# Shaping a minibinder against a phage tail assembly chaperone

The target is a tail assembly chaperone from an unclassified Caudoviricetes phage, possibly a single domain of it.

Target sequence: MTKDIKKLTLDELKKQDERLDKQFDAYISIGDDVYEVKIDEVFRTSKQGKVLDDMIAFFQEGGKRLELLELATPYTSLLLIKHFTDLEIPDDFDDAIAHLQSLIDLGVFEAILNELPEKEVVKTYDKLRDVLNEMTNRFEIAQAEADLVAEQLENEVVKKMFVDGEIETDKQE

Starting binder: DEELSEEIIAKITRFSEAVEEGEGDTPEEFARELVALIIFVEEFIKEVPDDRTREIILKVIELVVKVGKPYFLSVRKEFRQ

Predicted complex (target, then binder):
Amino acid sequence: MTKDIKKLTLDELKKQDERLDKQFDAYISIGDDVYEVKIDEVFRTSKQGKVLDDMIAFFQEGGKRLELLELATPYTSLLLIKHFTDLEIPDDFDDAIAHLQSLIDLGVFEAILNELPEKEVVKTYDKLRDVLNEMTNRFEIAQAEADLVAEQLENEVVKKMFVDGEIETDKQE
Amino acid sequence: DEELSEEIIAKITRFSEAVEEGEGDTPEEFARELVALIIFVEEFIKEVPDDRTREIILKVIELVVKVGKPYFLSVRKEFRQ
């Protein structure tokens, strides 16, 4: 059975966009209690962007607080939980860190990570790596251009010293 | 200063290459070694020019992402076993 070729109307675009909101249920046990967590079936590119934004904010804050940096790797996984599940993760860093510790101590952190769709998580890490690599490459190009400009300015300053020194000592105006 | 900036970037780059090769170290070992590298970066970042600071932070974040993927996969394997 072949698929029909369709025109991408605004209605069809909206229909396809709404499919990105599909979630599935995962069930997490703490002792005898069972809890439901809803997990995105597909990880939206826009939410992947929010993960990146939160990572940048984390490292900007981490420069002030070394204890945060020790959590860099598990915090990245926490951001997946924050943006791709309905589990509430606080925006405040202290509250988020305390929440992370509770999730780990209760075994919930590992349990939720095990329920995440592996292919979407891998795609997310790969996308973040590619975006970060492009961003750093753009900074390296910009830095190389700035270094070249600075070198040219230093050369022009040296040339001006020779020219200005000759002109000023001659004073033939 | 620029020499310090280049030294920091070189350390990050060498670590990144080691992670990609994966030889000899587990994902958990790389995560611990990453913490040591990040602490080193934080100790010296104040002496780096502001425009290089953002580049270094982005490279550290890229490295955290690079280490994070195999770490995530390792956590899943341990849970299932």

All structures and binding outcomes here are computed predictions, not measurements.

## 1. Tyr71 to Leu

What happens if Tyr71, on the binder's third helix, becomes Leu? The variant comes out far behind the starting design in the prediction. The tyrosine packs against the target's Thr73, whereas with leucine the binder cannot be placed reliably. The smaller side chain may be a poor substitute for a broad ring.

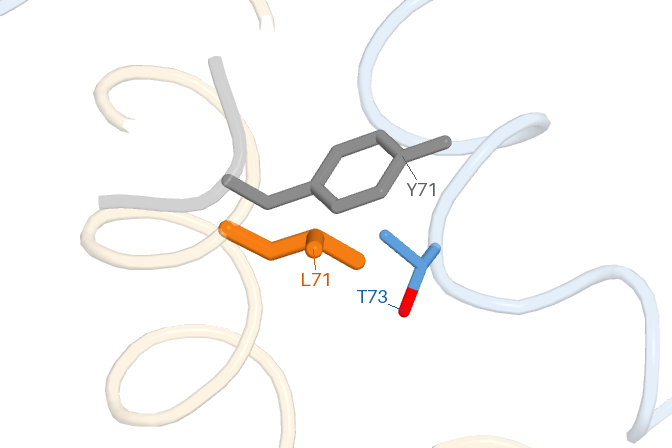
Tyr71 to Leu beside target Thr73, with the old side chain gray, the new one orange and target residues blue. Only one of the repeated predictions is pictured each time, with dashes for its possible hydrogen bonds; only those that persist from model to model count as bonds in the text.

## 2. Val64 to Lys, Leu73 to Ala

How do these two third-helix swaps fare together? They rank far worse, and the binding position becomes uncertain. In the incumbent, the best design so far, Val64 touches the target's Met55 and Phe59, and Leu73 touches its Glu118. A charge among hydrophobic residues is a plausible cause, but the shortened residue 73 could also contribute.

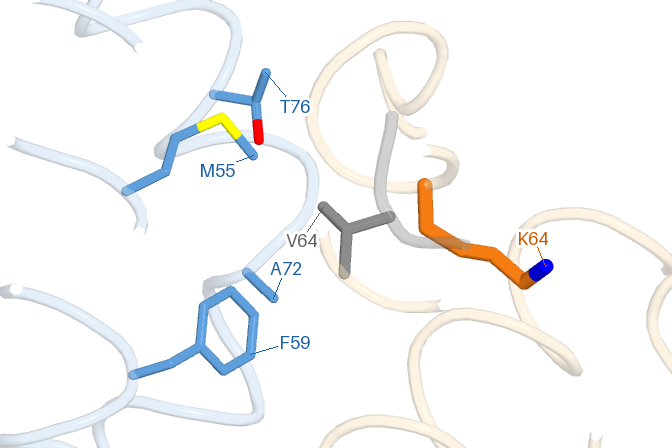
Val64 to Lys, overlaid on the earlier pose, with target Met55, Phe59, Ala72 and Thr76.

## 3. Lys69 to Met

Can Met stand in for Lys69 on the same helix? The swap is predicted to weaken binding greatly, leaving no dependable pose. The lysine lies against the target's Tyr125 and forms a salt bridge with its Asp126. Methionine has similar reach but no charge, which suggests that the bridge matters despite the target's positive Arg129 nearby.

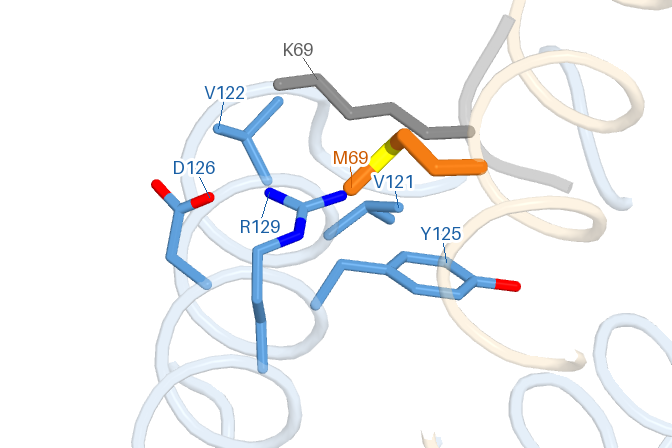
Lys69 to Met near target Tyr125, Asp126 and Arg129.

## 4. Leu58 to Tyr, Val65 to Phe

What do two aromatic rings do on the third helix? The modelled interface improves greatly, and this variant becomes the incumbent. Tyr58 keeps leucine's contacts with the target's Met135 and Phe139 and adds Ile56 and Leu132. Phe65 retains the target's Met55, Tyr125, Leu128 and Leu132, giving up Arg129 while reaching Val51 and Thr76. The rings probably fill this largely hydrophobic surface better, though their separate contributions are unknown.

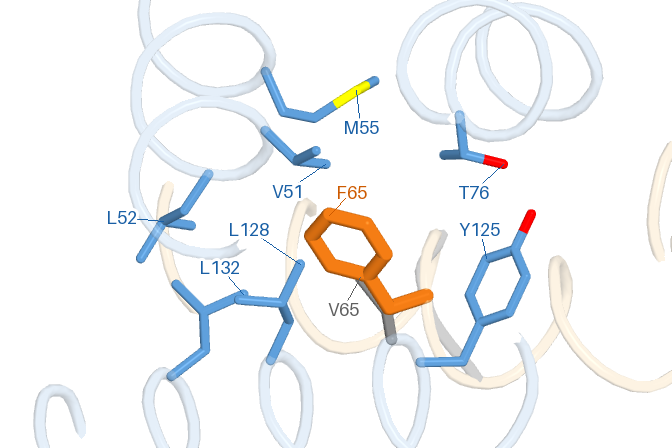
Val65 to Phe among target Val51, Met55, Thr76, Tyr125, Leu128 and Leu132.

## 5. Glu42 to Leu, Ile61 to Asp

What if the second helix loses a charge and the third gains one? The variant ranks far worse and has no convincing placement. In the incumbent, Glu42 rests on the target's Leu66 and Leu69, while Ile61 sits among its Met55, Ile56, Phe59 and Leu132. Burying aspartate there is likely costly, although neither swap is tested alone.

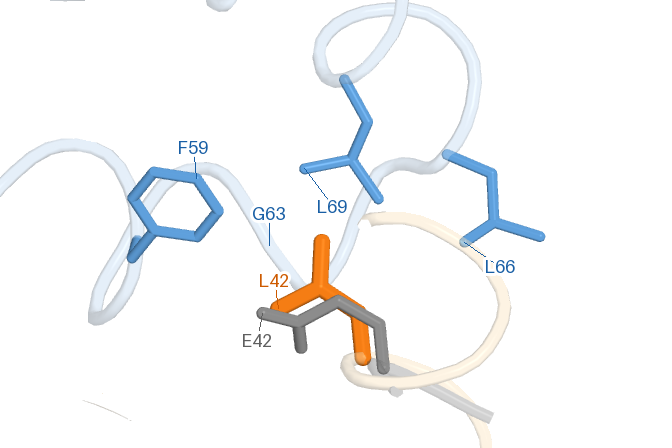
Glu42 to Leu, overlaid on the earlier pose, with target Phe59, Gly63, Leu66 and Leu69.

## 6. Ile57 to Asn, Phe72 to Leu

How does the third helix take this pair? The modelled interface deteriorates. Ile57 only grazes the target's Phe59, and asparagine makes no lasting contact. Leu72 still meets the target's Leu113, Val121 and Tyr125 but loses phenylalanine's contact with Leu116. Either reduction in hydrophobic contact could be responsible.

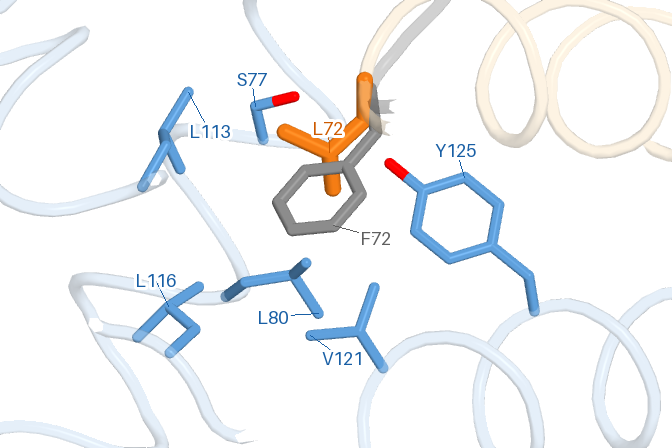
Phe72 to Leu beside target Leu113, Leu116, Val121 and Tyr125.

## 7. Lys66 to His

Does it matter whether third-helix position 66 holds Lys or His? Histidine comes out ahead in the prediction and is carried forward. Both touch the target's Arg129, but histidine also hydrogen-bonds to it, and the binder's Glu62 gains a salt bridge to the same arginine. A mostly neutral ring is plausibly a better neighbour for arginine than another positive charge.

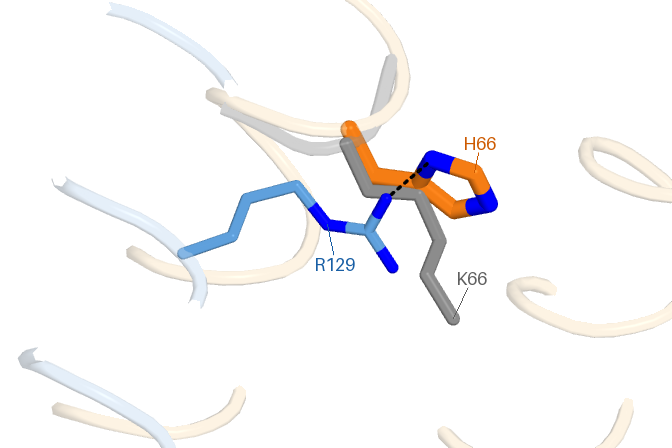
Lys66 to His next to target Arg129.

## 8. Glu20 to Ala, Tyr58 to Leu

What follows when first-helix Glu20 becomes Ala and position 58 returns to Leu? The variant ranks worse. Residue 20 has no steady contact with the target in either form. Leu58 keeps the target's Met135 and picks up Thr136, but loses Ile56, Leu132 and Phe139. That makes the missing ring the likelier cause, without ruling out the alanine.

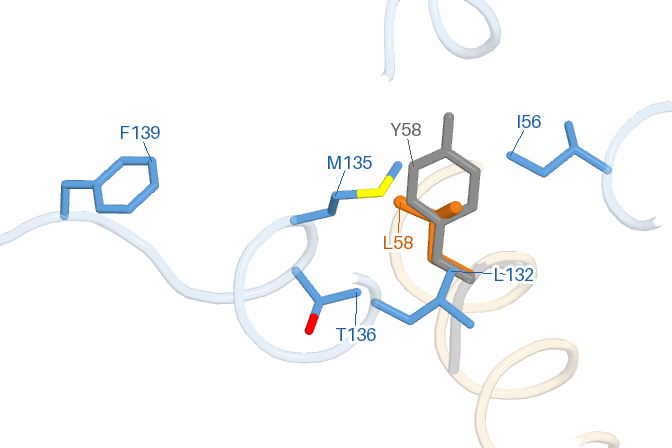
Tyr58 to Leu among target Ile56, Leu132, Met135, Thr136 and Phe139.

## 9. Phe72 to Tyr, Val75 to Ile

What comes of two small enlargements late in the third helix? They are predicted to strengthen binding, and both enter the incumbent. Tyr72 no longer touches the target's Leu116, but stays against Leu113, Val121 and Tyr125 and hydrogen-bonds to the Leu113 backbone, a bond the binder's Arg76 gives up. Ile75 adds the target's Leu113 to valine's contact with Glu110. The hydroxyl, the extra packing or both may account for the gain.

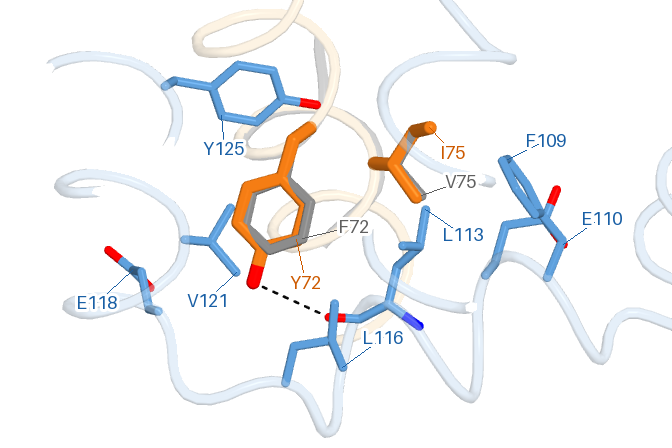
Phe72 to Tyr and Val75 to Ile near target Glu110, Leu113, Leu116, Val121 and Tyr125.

## 10. Glu42 to Phe, Phe65 to Val

What if the second helix gains a ring as the third loses one? The variant comes out behind in the prediction. Phe42 keeps the target's Leu69 and exchanges Leu66 for Phe59 and Gly63. Val65 regains the target's Arg129 but loses Val51, Thr76 and Leu132. This fits a preference for bulk at 65, though Phe42 may share the blame.

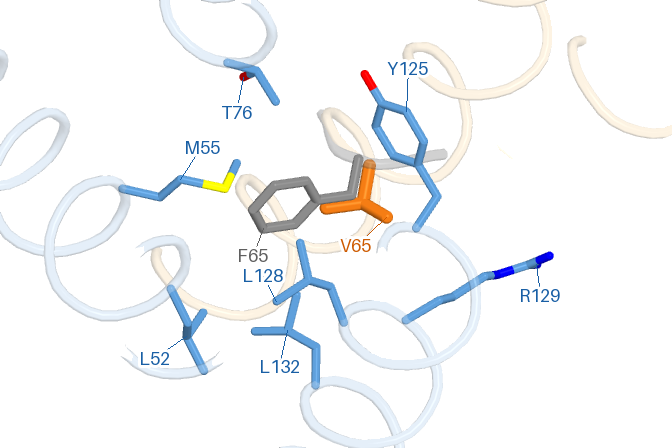
Phe65 to Val among target Met55, Thr76, Tyr125, Leu128, Arg129 and Leu132.

## 11. Ile38 to Ala, Tyr72 to Phe

How does the binder respond to trimming second-helix Ile38 and restoring Phe72? It ranks far worse, with no trustworthy pose. Ile38 normally packs against the target's Phe59 and Leu69, and Phe72 lacks the hydroxyl that bonds to the target's Leu113. Earlier incumbents dock with Phe72, so suspicion falls mainly on the alanine.

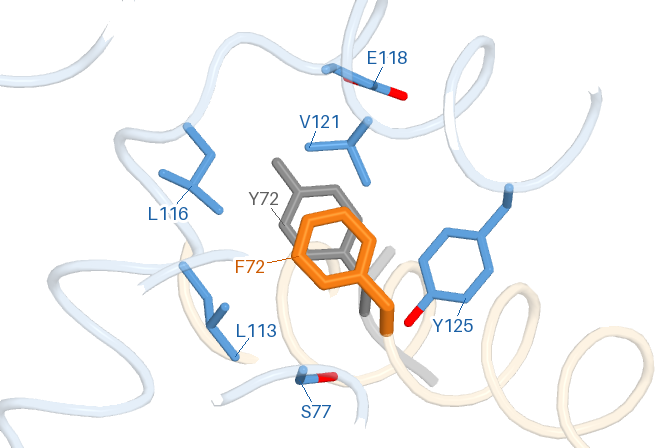
Tyr72 to Phe near target Leu113, Leu116, Val121 and Tyr125.

## 12. Ser5 to Ala, Glu62 to Asn

What is the effect of these swaps on the first and third helices? The prediction is about level, so the incumbent stays. Residue 5 has no lasting target contact either way. Asn62 replaces the salt bridge to the target's Arg129 with hydrogen bonds to Arg129 and Asn133, which may compensate for the lost charge.

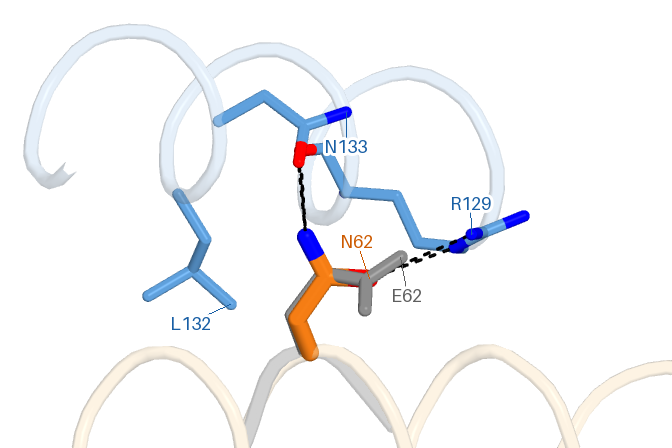
Glu62 to Asn beside target Arg129, Leu132 and Asn133.

## 13. Val35 to Ala

Does the second helix need Val35? The variant ranks about the same and is not adopted. Alanine still touches the target's Glu70, and the binder's Ile39 now does too, so valine's extra bulk seems dispensable.

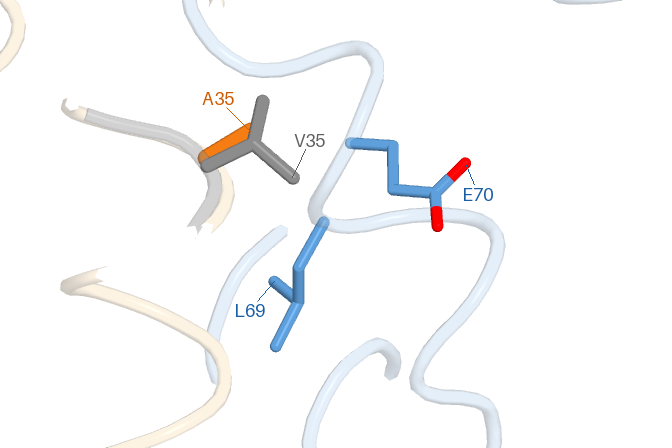
Val35 to Ala near target Leu69 and Glu70.

## 14. Ile38 to Ala

What does Ile38 to Ala do by itself? It is predicted to weaken binding sharply, and the pose is again unreliable. Alanine is presumably too short to cover the target's Phe59 and Leu69. This swap alone is enough to produce a fall like that of variant 11, which therefore says little about the Tyr72 hydroxyl.

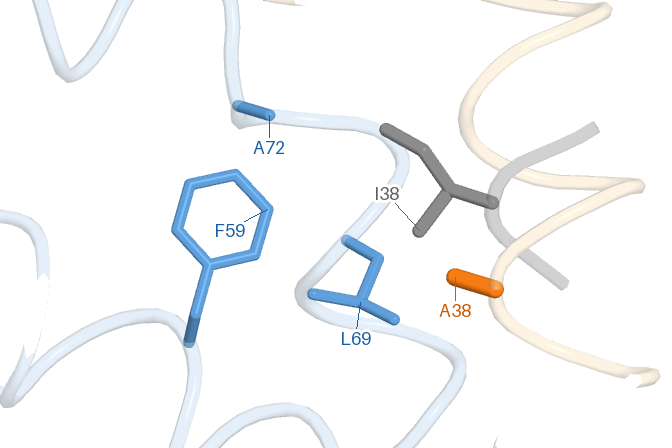
Ile38 to Ala beside target Phe59, Leu69 and Ala72.

## 15. Val67 to Ala

Can third-helix Val67 be shortened to Ala? The modelled interface deteriorates severely. Both side chains merely brush the target's Thr73, so direct contact does not explain the result. The binder's Ala31, Tyr72 and Arg80 lose contacts with the target's Thr73, Tyr125 and Asn114, respectively, hinting that valine helps position the binder's helices.

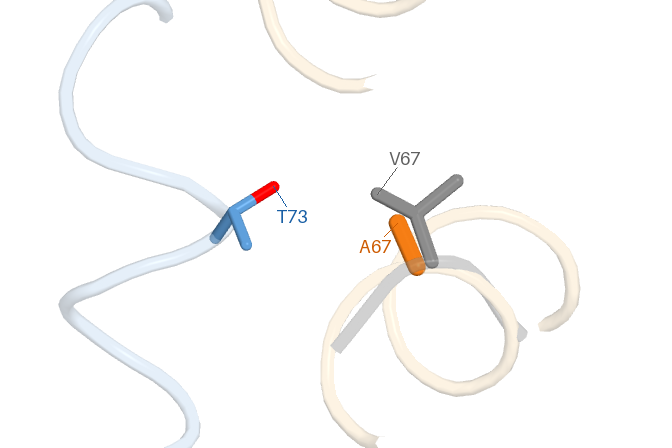
Val67 to Ala next to target Thr73.

## 16. Arg54 to Glu

What does reversing the charge at third-helix Arg54 do? The ranking is essentially unchanged, and the incumbent keeps arginine. Both residues lie against the target's Phe139, so this contact appears indifferent to the sign of the charge.

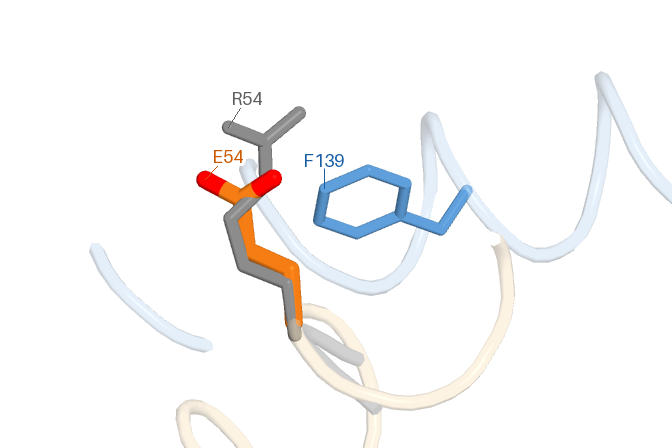
Arg54 to Glu against target Phe139.

## The best design and what the target favors

The best design is variant 9, which ranks far better than the start and has a confidently predicted interface. It carries Leu58 to Tyr, Val65 to Phe, Lys66 to His, Phe72 to Tyr and Val75 to Ile.

Final binder: DEELSEEIIAKITRFSEAVEEGEGDTPEEFARELVALIIFVEEFIKEVPDDRTREIIYKVIELVFHVGKPYYLSIRKEFRQ

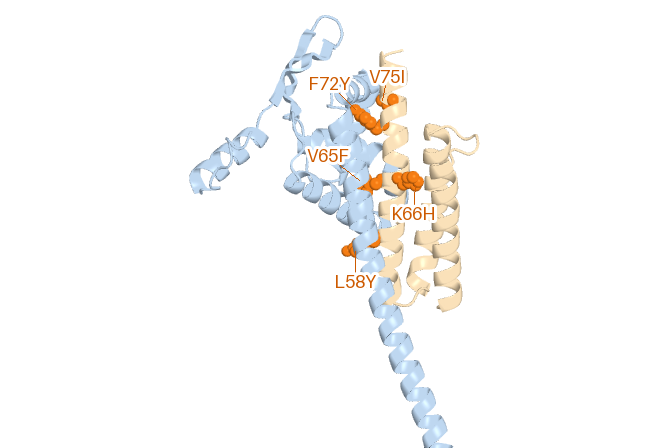
The final complex, with the target pale blue, the binder pale orange and side chains that differ from the start as orange spheres.

The predictions favor a hydrophobic core on the binder's third helix: rings at 58 and 65 flanking Ile61 and Val64, facing the target's Met55, Ile56, Phe59, Tyr125 and Leu132. Further along, they favor Tyr72 with Ile75 against the target's Leu113. All of this comes from paired swaps, while single swaps support keeping Ile38, Val67 and Tyr71.

Among the polar contacts, the predictions favor a positive Lys69 opposite the target's Asp126, and His66 with a hydrogen-bonding residue at 62 beside its Arg129. Binder positions 35 and 54 tolerate the swaps tried. The changes to avoid are shrinking 38, 67 or 71, removing the charge at 69 and, more tentatively, giving up the rings at 58, 65 or 72 or placing a charge at 61 or 64.